User: One phenylalanine on the target, the Transcription regulator PadR N-terminal domain-containing protein from Synergistaceae, meets both helices of a 74-residue minibinder.

Target: MRSNNMKKCACRGSFLERFIQPSILLLLNEEPMHGFSILKRLYKSDIMDYSSIDPTGLYRTLKKMEEAGLLASRLETENPLQTKRIYEITQEGRICLVFWKSTLLDYMAKIERLANAIPDKIEDGM

Starting binder: NSSNLSPAQRRVAIQHDQEMEQLLADQEAELANPGLSKRQRKQVRQRASDEMTQIFRAYLARFFQLGREAAAAQ

A model of the two together, with the target as the first chain:
């Protein structure tokens, strides 16, 4: 087994971060959340492996999604000098989440076809 | 659910988000300098990413420790 070197190649599944937007929409469909809660829920997710999530990338993605109208945010404070940003899904975001189901099922079909084309014995490794 | 958070856990979440917002604002301000080279811009972004990751993990550990302490005190 060549397991000690396989962590460096793309085959370890690092492309799964491209699904972060539907994951965010799914969380916010449950309830509004602030950034720490979103990060915590993604970091501990049982559905997707976001254990190496990049917080900078998350906040950038949240900004893009807000600009696209998929989510909105508001500032909450106990006093004017202490603020936290709360994110919530919009109606457009809920519609987008439903479309993500079809998109993900299409991805599954394409990935399955690719996997079936790969010979079974490649992992013998020489 | 936010209704299940201890007051200490809620403060941790707020402090985390305030630090993150400040770091993002600091990064934006630093990147606004037109005198930065391509390499310097990359360094600013990498430093912010490293700092935010360290902060998130520290606050996450504190958050779970506080949860354990609250459960033990009930």
């Amino acid at each position: 087994m060549r397991s000690n070197n396989m962590k460096k190649c793309a085959c370890r599944g690092s492309f799964l971060e491209r699904f972060i937007q539907p994951s965010i929409l799914l969380l916010l469909n449950e309830e509004p959340m602030h950034g720490f809660s979103i990060l915590k829920r993604l970091y501990k997710s049982d559905i997707m492996d976001y254990s190496s999530i990049d917080p900078t990338g998350l906040y950038r993605t949240l900004k893009k999604m807000e600009e696209a109208g998929l989510l909105a945010s508001r500032l909450e404070t106990e006093n004017p000098l202490q603020t936290k940003r709360i994110y919530e899904i919009t109606q457009e975001g809920r519609i987008c989440l439903v479309f993500w189901k079809s998109t993900l099922l299409d991805y599954m079909a394409k990935i399955e076809r690719l996997a079936n084309a790969i010979p079974d014995k490649i992992e013998d490794g020489m | 659910n936010s209704s299940n958070l201890s007051p200490a856990q809620r403060r941790v979440a707020i402090q985390h988000d305030q630090e993150m917002e400040q770091l993002l604002a600091d990064q934006e301000a630093e990147l606004a300098n037109p005198g930065l080279s391509k390499r310097q811009r990359k360094q600013v972004r990498q430093r912010a990413s490293d700092e935010m990751t360290q902060i998130f993990r520290a606050y996450l550990a504190r958050f779970f420790q506080l949860g354990r302490e609250a459960a033990a005190a009930q």

What surrounds that residue?

Advisor: That is target Phe36, contacted by Ala13, His16 and Asp17 from the binder's first helix and by Phe56 and Phe63 from its second. Structures and binding changes alike are computed rather than measured, reflecting how a structure prediction model judges each variant's interface. Each trial is compared with the incumbent, the best design so far.

User: Binder Leu24, in the first helix, rests against target Tyr59. What does Leu24Val do?

Advisor: Predicted binding is reduced, so leucine stays. The variant cannot be placed reliably on the target, leaving no new contacts to read. Valine is shorter and less suited to helices, so it may fail to reach the tyrosine ring.

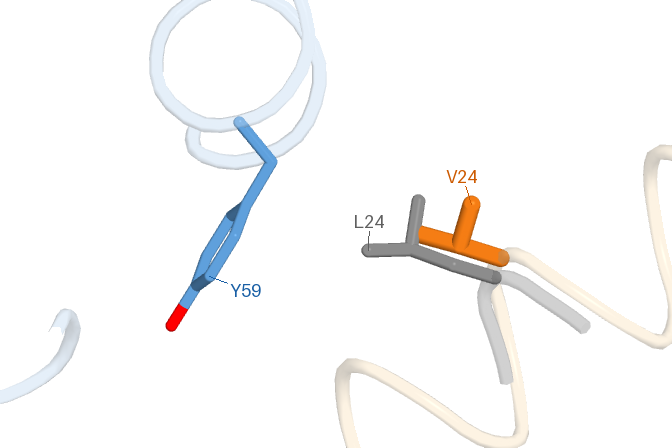
Leu24Val beside target Tyr59, with the old side chain gray, the new one orange and the target residue blue. Each close-up shows one of several predicted models, with close polar atoms joined by dashes; the text follows the consensus of the predictions, so the two can differ.

User: In the binder's second helix, Met52 lies against target Pro55, Thr56 and Tyr59. How does Met52Ala fare?

Advisor: Predicted binding is greatly improved, and this becomes the incumbent. Alanine keeps only the Pro55 contact, but binder His16 now meets target Tyr59 and binder Leu24 reaches target Thr56. Binder Asp17 loses its hydrogen bond to target His34. Methionine probably crowds this spot, whereas a small, helix-friendly side chain lets the first helix settle against the target.

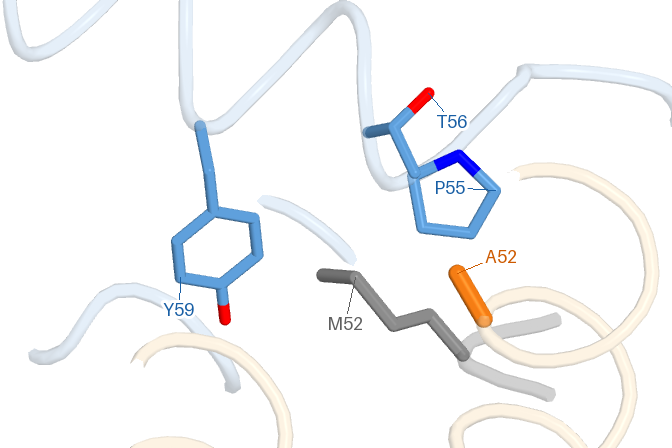
Met52Ala with target Pro55, Thr56 and Tyr59.

User: Binder Arg57, on the same helix, grazes target Ser51. What about Arg57His?

Advisor: This leaves predicted binding essentially unchanged, and arginine is retained. Histidine leans on target Tyr43, but that contact apparently adds little.

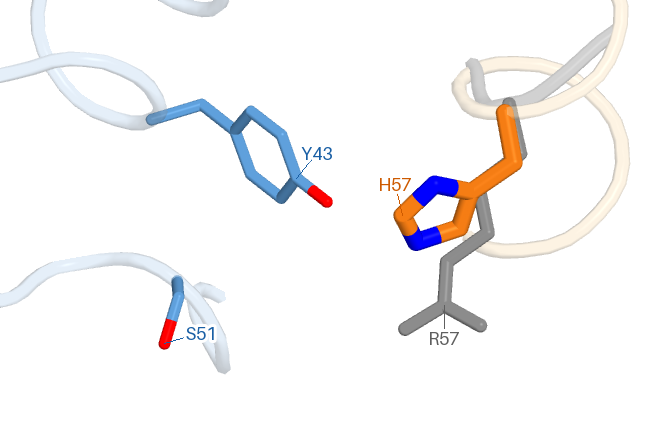
Arg57His near target Tyr43 and Ser51.

User: Val12, in the binder's first helix, touches target Phe36. What happens with Val12Trp?

Advisor: The replacement reduces predicted binding and is dropped. Tryptophan finds no consistent partner on the target. Aromatic rings can pack well together, but this one may be too large to fit where valine does.

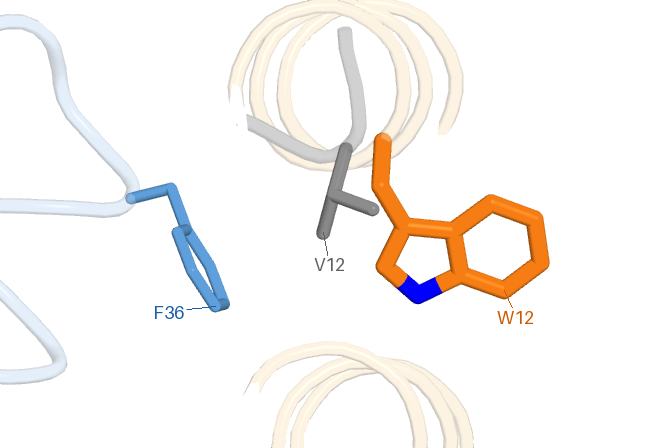
Val12Trp next to target Phe36.

User: Its neighbor, binder Arg11, just brushes Gln82 in a target loop. What does Arg11Lys give?

Advisor: Predicted binding is about the same, so the incumbent stands. Lysine brushes Gln82 just as lightly, suggesting that either long, positive side chain serves at this margin.

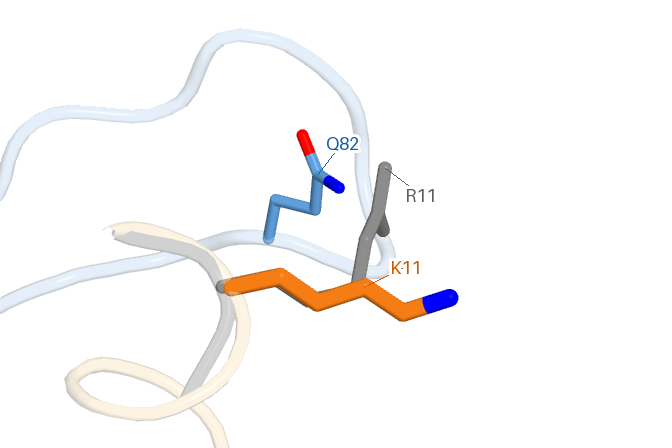
Arg11Lys alongside target Gln82.

User: Back at binder Val12 and its contact with target Phe36, how does Val12Tyr do?

Advisor: Predicted binding is reduced, and valine remains. Tyrosine makes no lasting target contact, and binder His16 loses its packing against target Tyr59. With tryptophan and tyrosine both unfavorable, excess bulk is a reasonable inference.

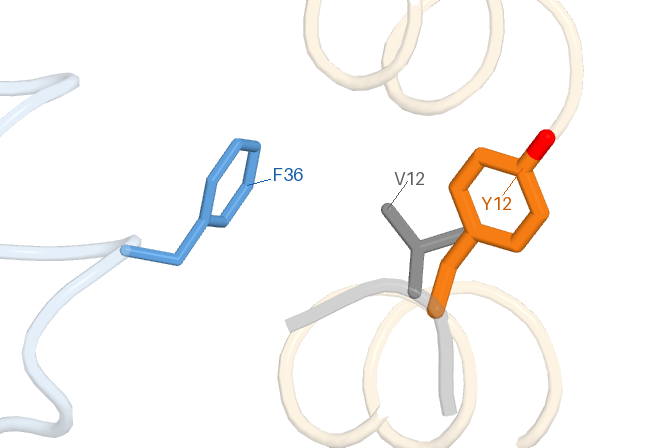
Val12Tyr next to target Phe36.

User: Binder Phe56, in the second helix, nestles among target Phe36, Leu39, Lys40 and Tyr43. What follows from Phe56Tyr?

Advisor: There is no real change in predicted binding, so phenylalanine stays. Tyrosine keeps the same partners. Elsewhere, binder Leu23 gains target Thr56, binder Leu24 trades Thr56 for target Arg60, and binder Leu60 loses target Tyr43. The shared ring probably does the work, with those shifts roughly balancing.

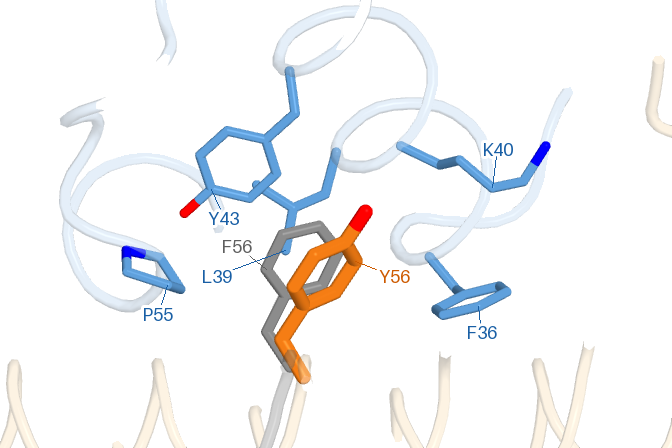
Phe56Tyr among target Phe36, Leu39, Lys40, Tyr43 and Pro55.

User: Glu28, in the binder's first helix, forms a salt bridge with target Lys63. What about Glu28Asp?

Advisor: This improves predicted binding, and Asp28 joins Ala52 in the incumbent. The salt bridge switches to target Arg60. Aspartate carries the same charge on a shorter, less flexible side chain, which may position it well for the arginine and give up less freedom on pairing.

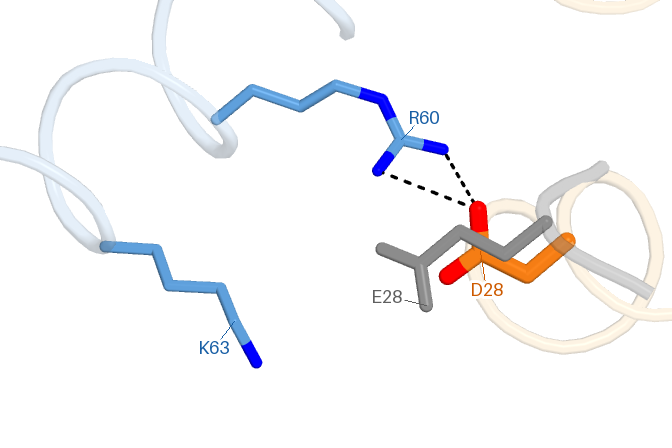
Glu28Asp with target Arg60 and Lys63.

User: Asn1, in the binder's opening loop, skims target Glu31, Pro32 and Met33. What is the effect of Asn1Ile?

Advisor: Predicted binding holds level, and the replacement is not kept. Isoleucine lightly touches target Pro32, Arg74 and Ile86, while binder Ala13 gains packing on target His34. Glancing contacts from a chain end are probably too loose to matter.

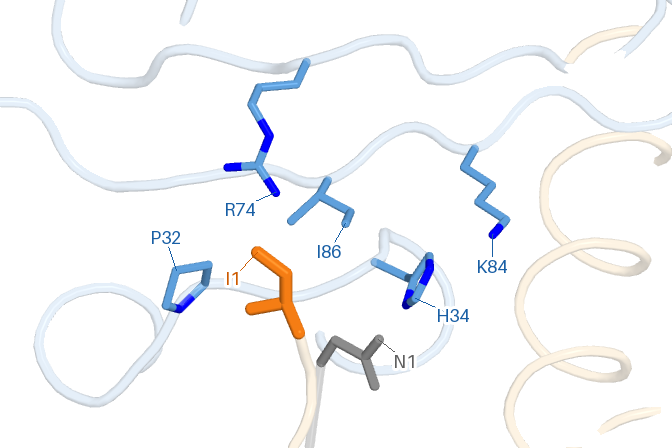
Asn1Ile with target Pro32, His34, Arg74, Lys84 and Ile86.

User: In this incumbent, binder Arg57 grazes target Tyr43. How does Arg57His fare here?

Advisor: Predicted binding is again unchanged, so arginine stays. Histidine sits more fully against Tyr43, without evident benefit.

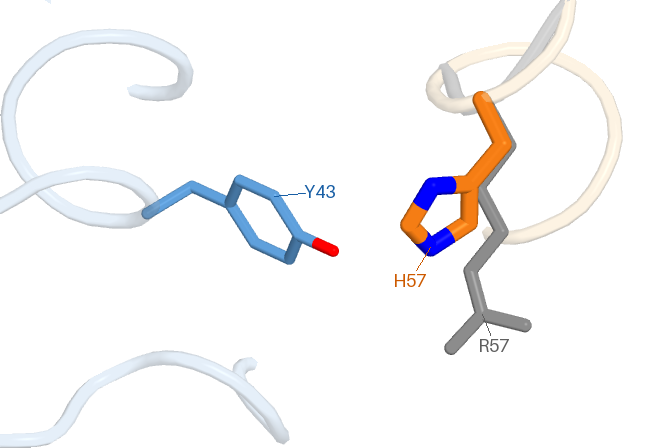
Arg57His beside target Tyr43.

User: Ser49, in the binder's second helix, hydrogen-bonds to Asp54 in a target loop. What does Ser49Lys do?

Advisor: It makes little difference to predicted binding, and serine is retained. Lysine lies against Asp54 without the hydrogen bond or a salt bridge. Opposite charges need suitable geometry to pair, and here the packing may simply offset the lost bond.

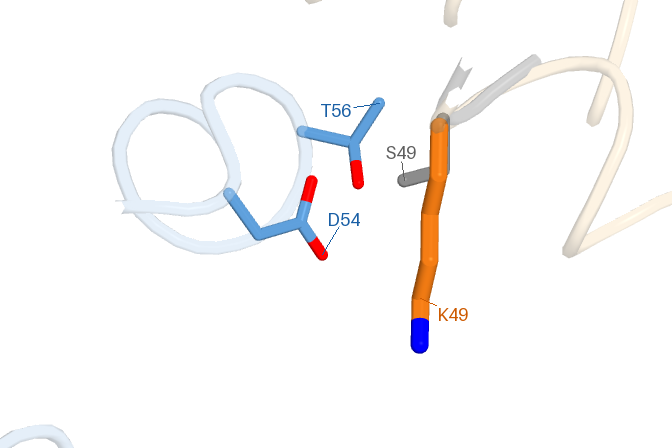
Ser49Lys near target Asp54 and Thr56.

User: What about Asn1Ser, where the binder's asparagine skims target Glu31, Pro32 and Met33?

Advisor: Predicted binding is unchanged, as is the incumbent. Serine keeps only a faint contact with Glu31. A small polar residue and a hydrophobic one give the same result, so this terminus seems to contribute little.

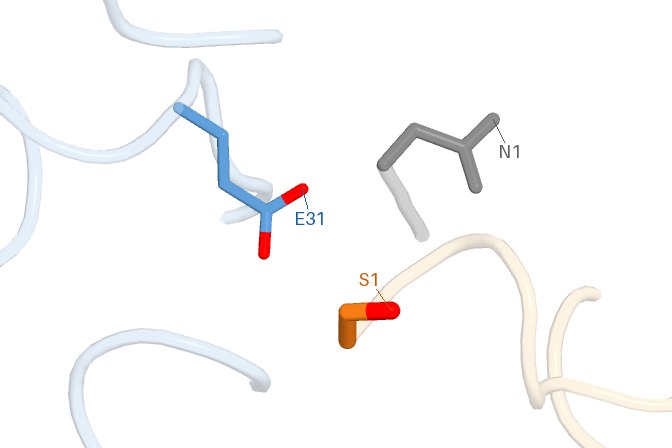
Asn1Ser near target Glu31, with the old binder laid onto the new pose.

User: Arg10, in the binder's first helix, has no regular contact with the target. How does Arg10Glu turn out?

Advisor: Predicted binding is improved, and Glu10 is carried forward with Asp28 and Ala52. Glutamate packs against target His34 and forms a salt bridge with Lys84 on a target strand. Binder Ala13 also gains contact with His34. Reversing the charge likely turns repulsion near the lysine into attraction.

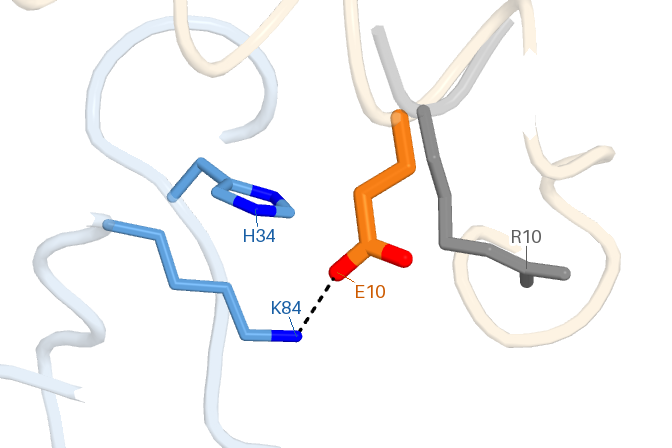
Arg10Glu with target His34 and Lys84.

User: With Glu10 in place, binder Arg57 still only brushes target Tyr43. What does Arg57His give now?

Advisor: Once more, predicted binding is about the same and arginine remains. Histidine rests on Tyr43 in all three backgrounds, showing that a reproducible contact need not make a better design.

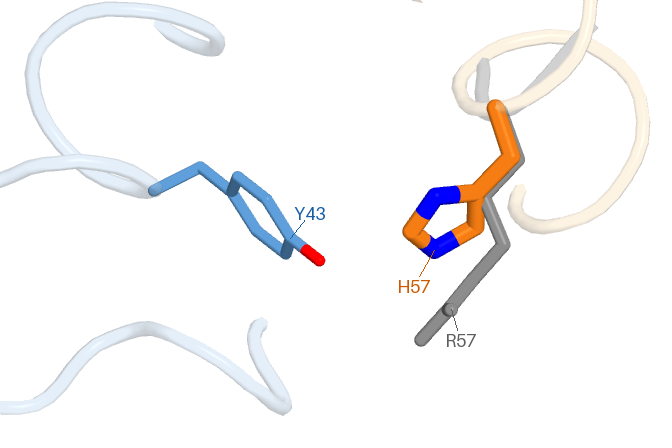
Arg57His and target Tyr43.

User: Binder Leu23, in the first helix, is just within reach of target Thr56. What happens with Leu23Ile?

Advisor: No clear change appears in predicted binding, so leucine stays. Isoleucine touches Thr56 just as faintly, and the position is probably too peripheral for branching to matter.

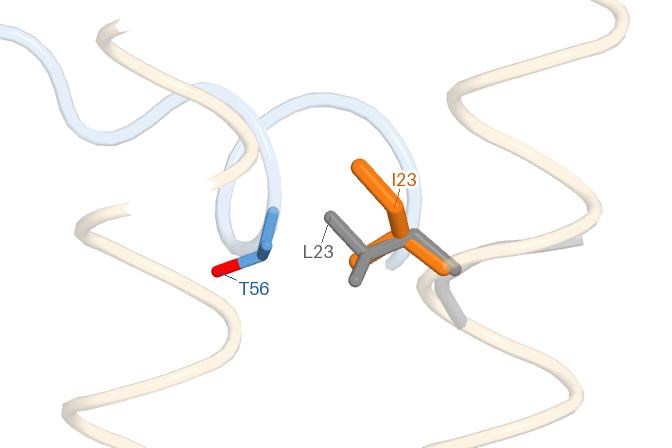
Leu23Ile beside target Thr56.

User: Phe64, in the binder's second helix, now makes only light contact with target Lys40. What about Phe64Asp?

Advisor: Predicted binding stays level, and the incumbent keeps phenylalanine. Aspartate forms a salt bridge with target Lys44, which binder Leu60 also comes to touch. These contacts do not explain the lack of gain, though an exposed charge pair may only repay the cost of shedding water.

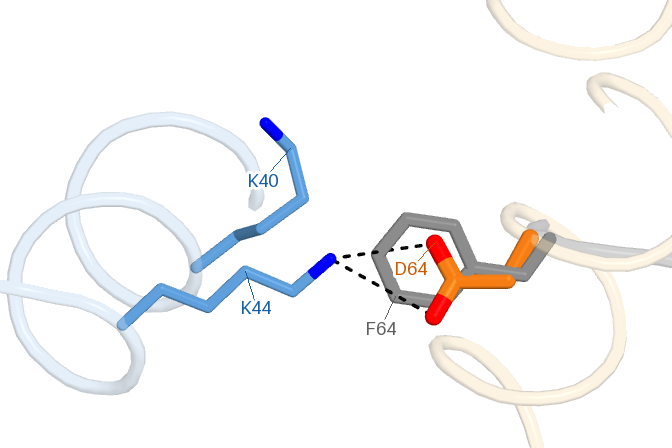
Phe64Asp with target Lys40 and Lys44.

User: Returning to binder Ser49 and its hydrogen bond with target Asp54, how does Ser49Thr do?

Advisor: The trial leaves predicted binding unchanged, and serine stays. Threonine preserves the hydrogen bond and adds packing against Asp54. Since lysine does about as well without that bond, the position appears tolerant.

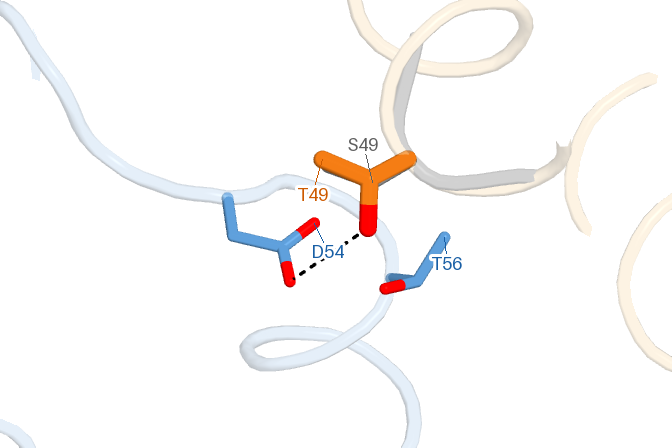
Ser49Thr near target Asp54 and Thr56.

User: Which design is best overall?

Advisor: It is the one carrying Arg10Glu, Glu28Asp and Met52Ala. Its predicted binding is greatly improved over the start, and its interface is modelled with confidence.

Final binder: NSSNLSPAQERVAIQHDQEMEQLLADQDAELANPGLSKRQRKQVRQRASDEATQIFRAYLARFFQLGREAAAAQ

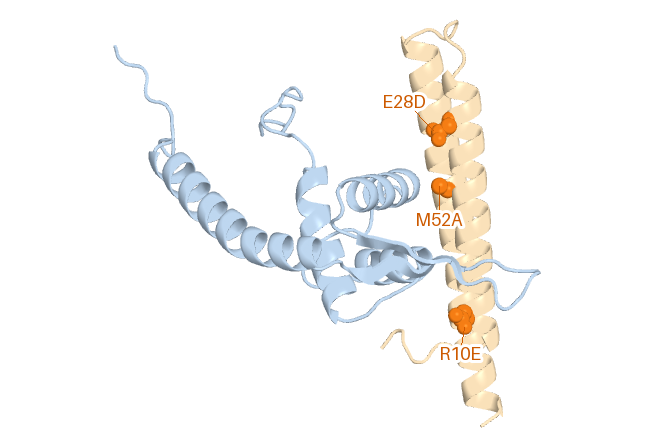
The whole final complex, with the target pale blue, the binder pale orange and the side chains from Arg10Glu, Glu28Asp and Met52Ala as orange spheres.

User: What does this target want from a binder?

Advisor: The predictions favor a snug, largely nonpolar center around target Phe36 and Tyr59. An aromatic ring at binder position 56, either phenylalanine or tyrosine, covers target Phe36, Leu39, Lys40 and Tyr43, with binder Leu60 and Phe63 alongside. Binder position 52 does better with a small side chain against target Pro55, position 24 with leucine's reach toward target Tyr59, and position 12 with a compact valine.

Along the binder's first helix, they favor acidic residues matched to the target's positive charges: Glu10 for target Lys84 and the shorter Asp28 for target Arg60. Binder Glu21 also pairs with target Arg85, and binder Asp17 hydrogen-bonds to target Tyr59 and the backbone of Gly35 and Phe36, although no trial tests those two binder positions.

The replacements tried at binder positions 1, 11, 23, 49, 57 and 64 make little predicted difference. The choices to avoid in the binder are large aromatics at 12, valine at 24, methionine's bulk at 52 and arginine's positive charge at 10.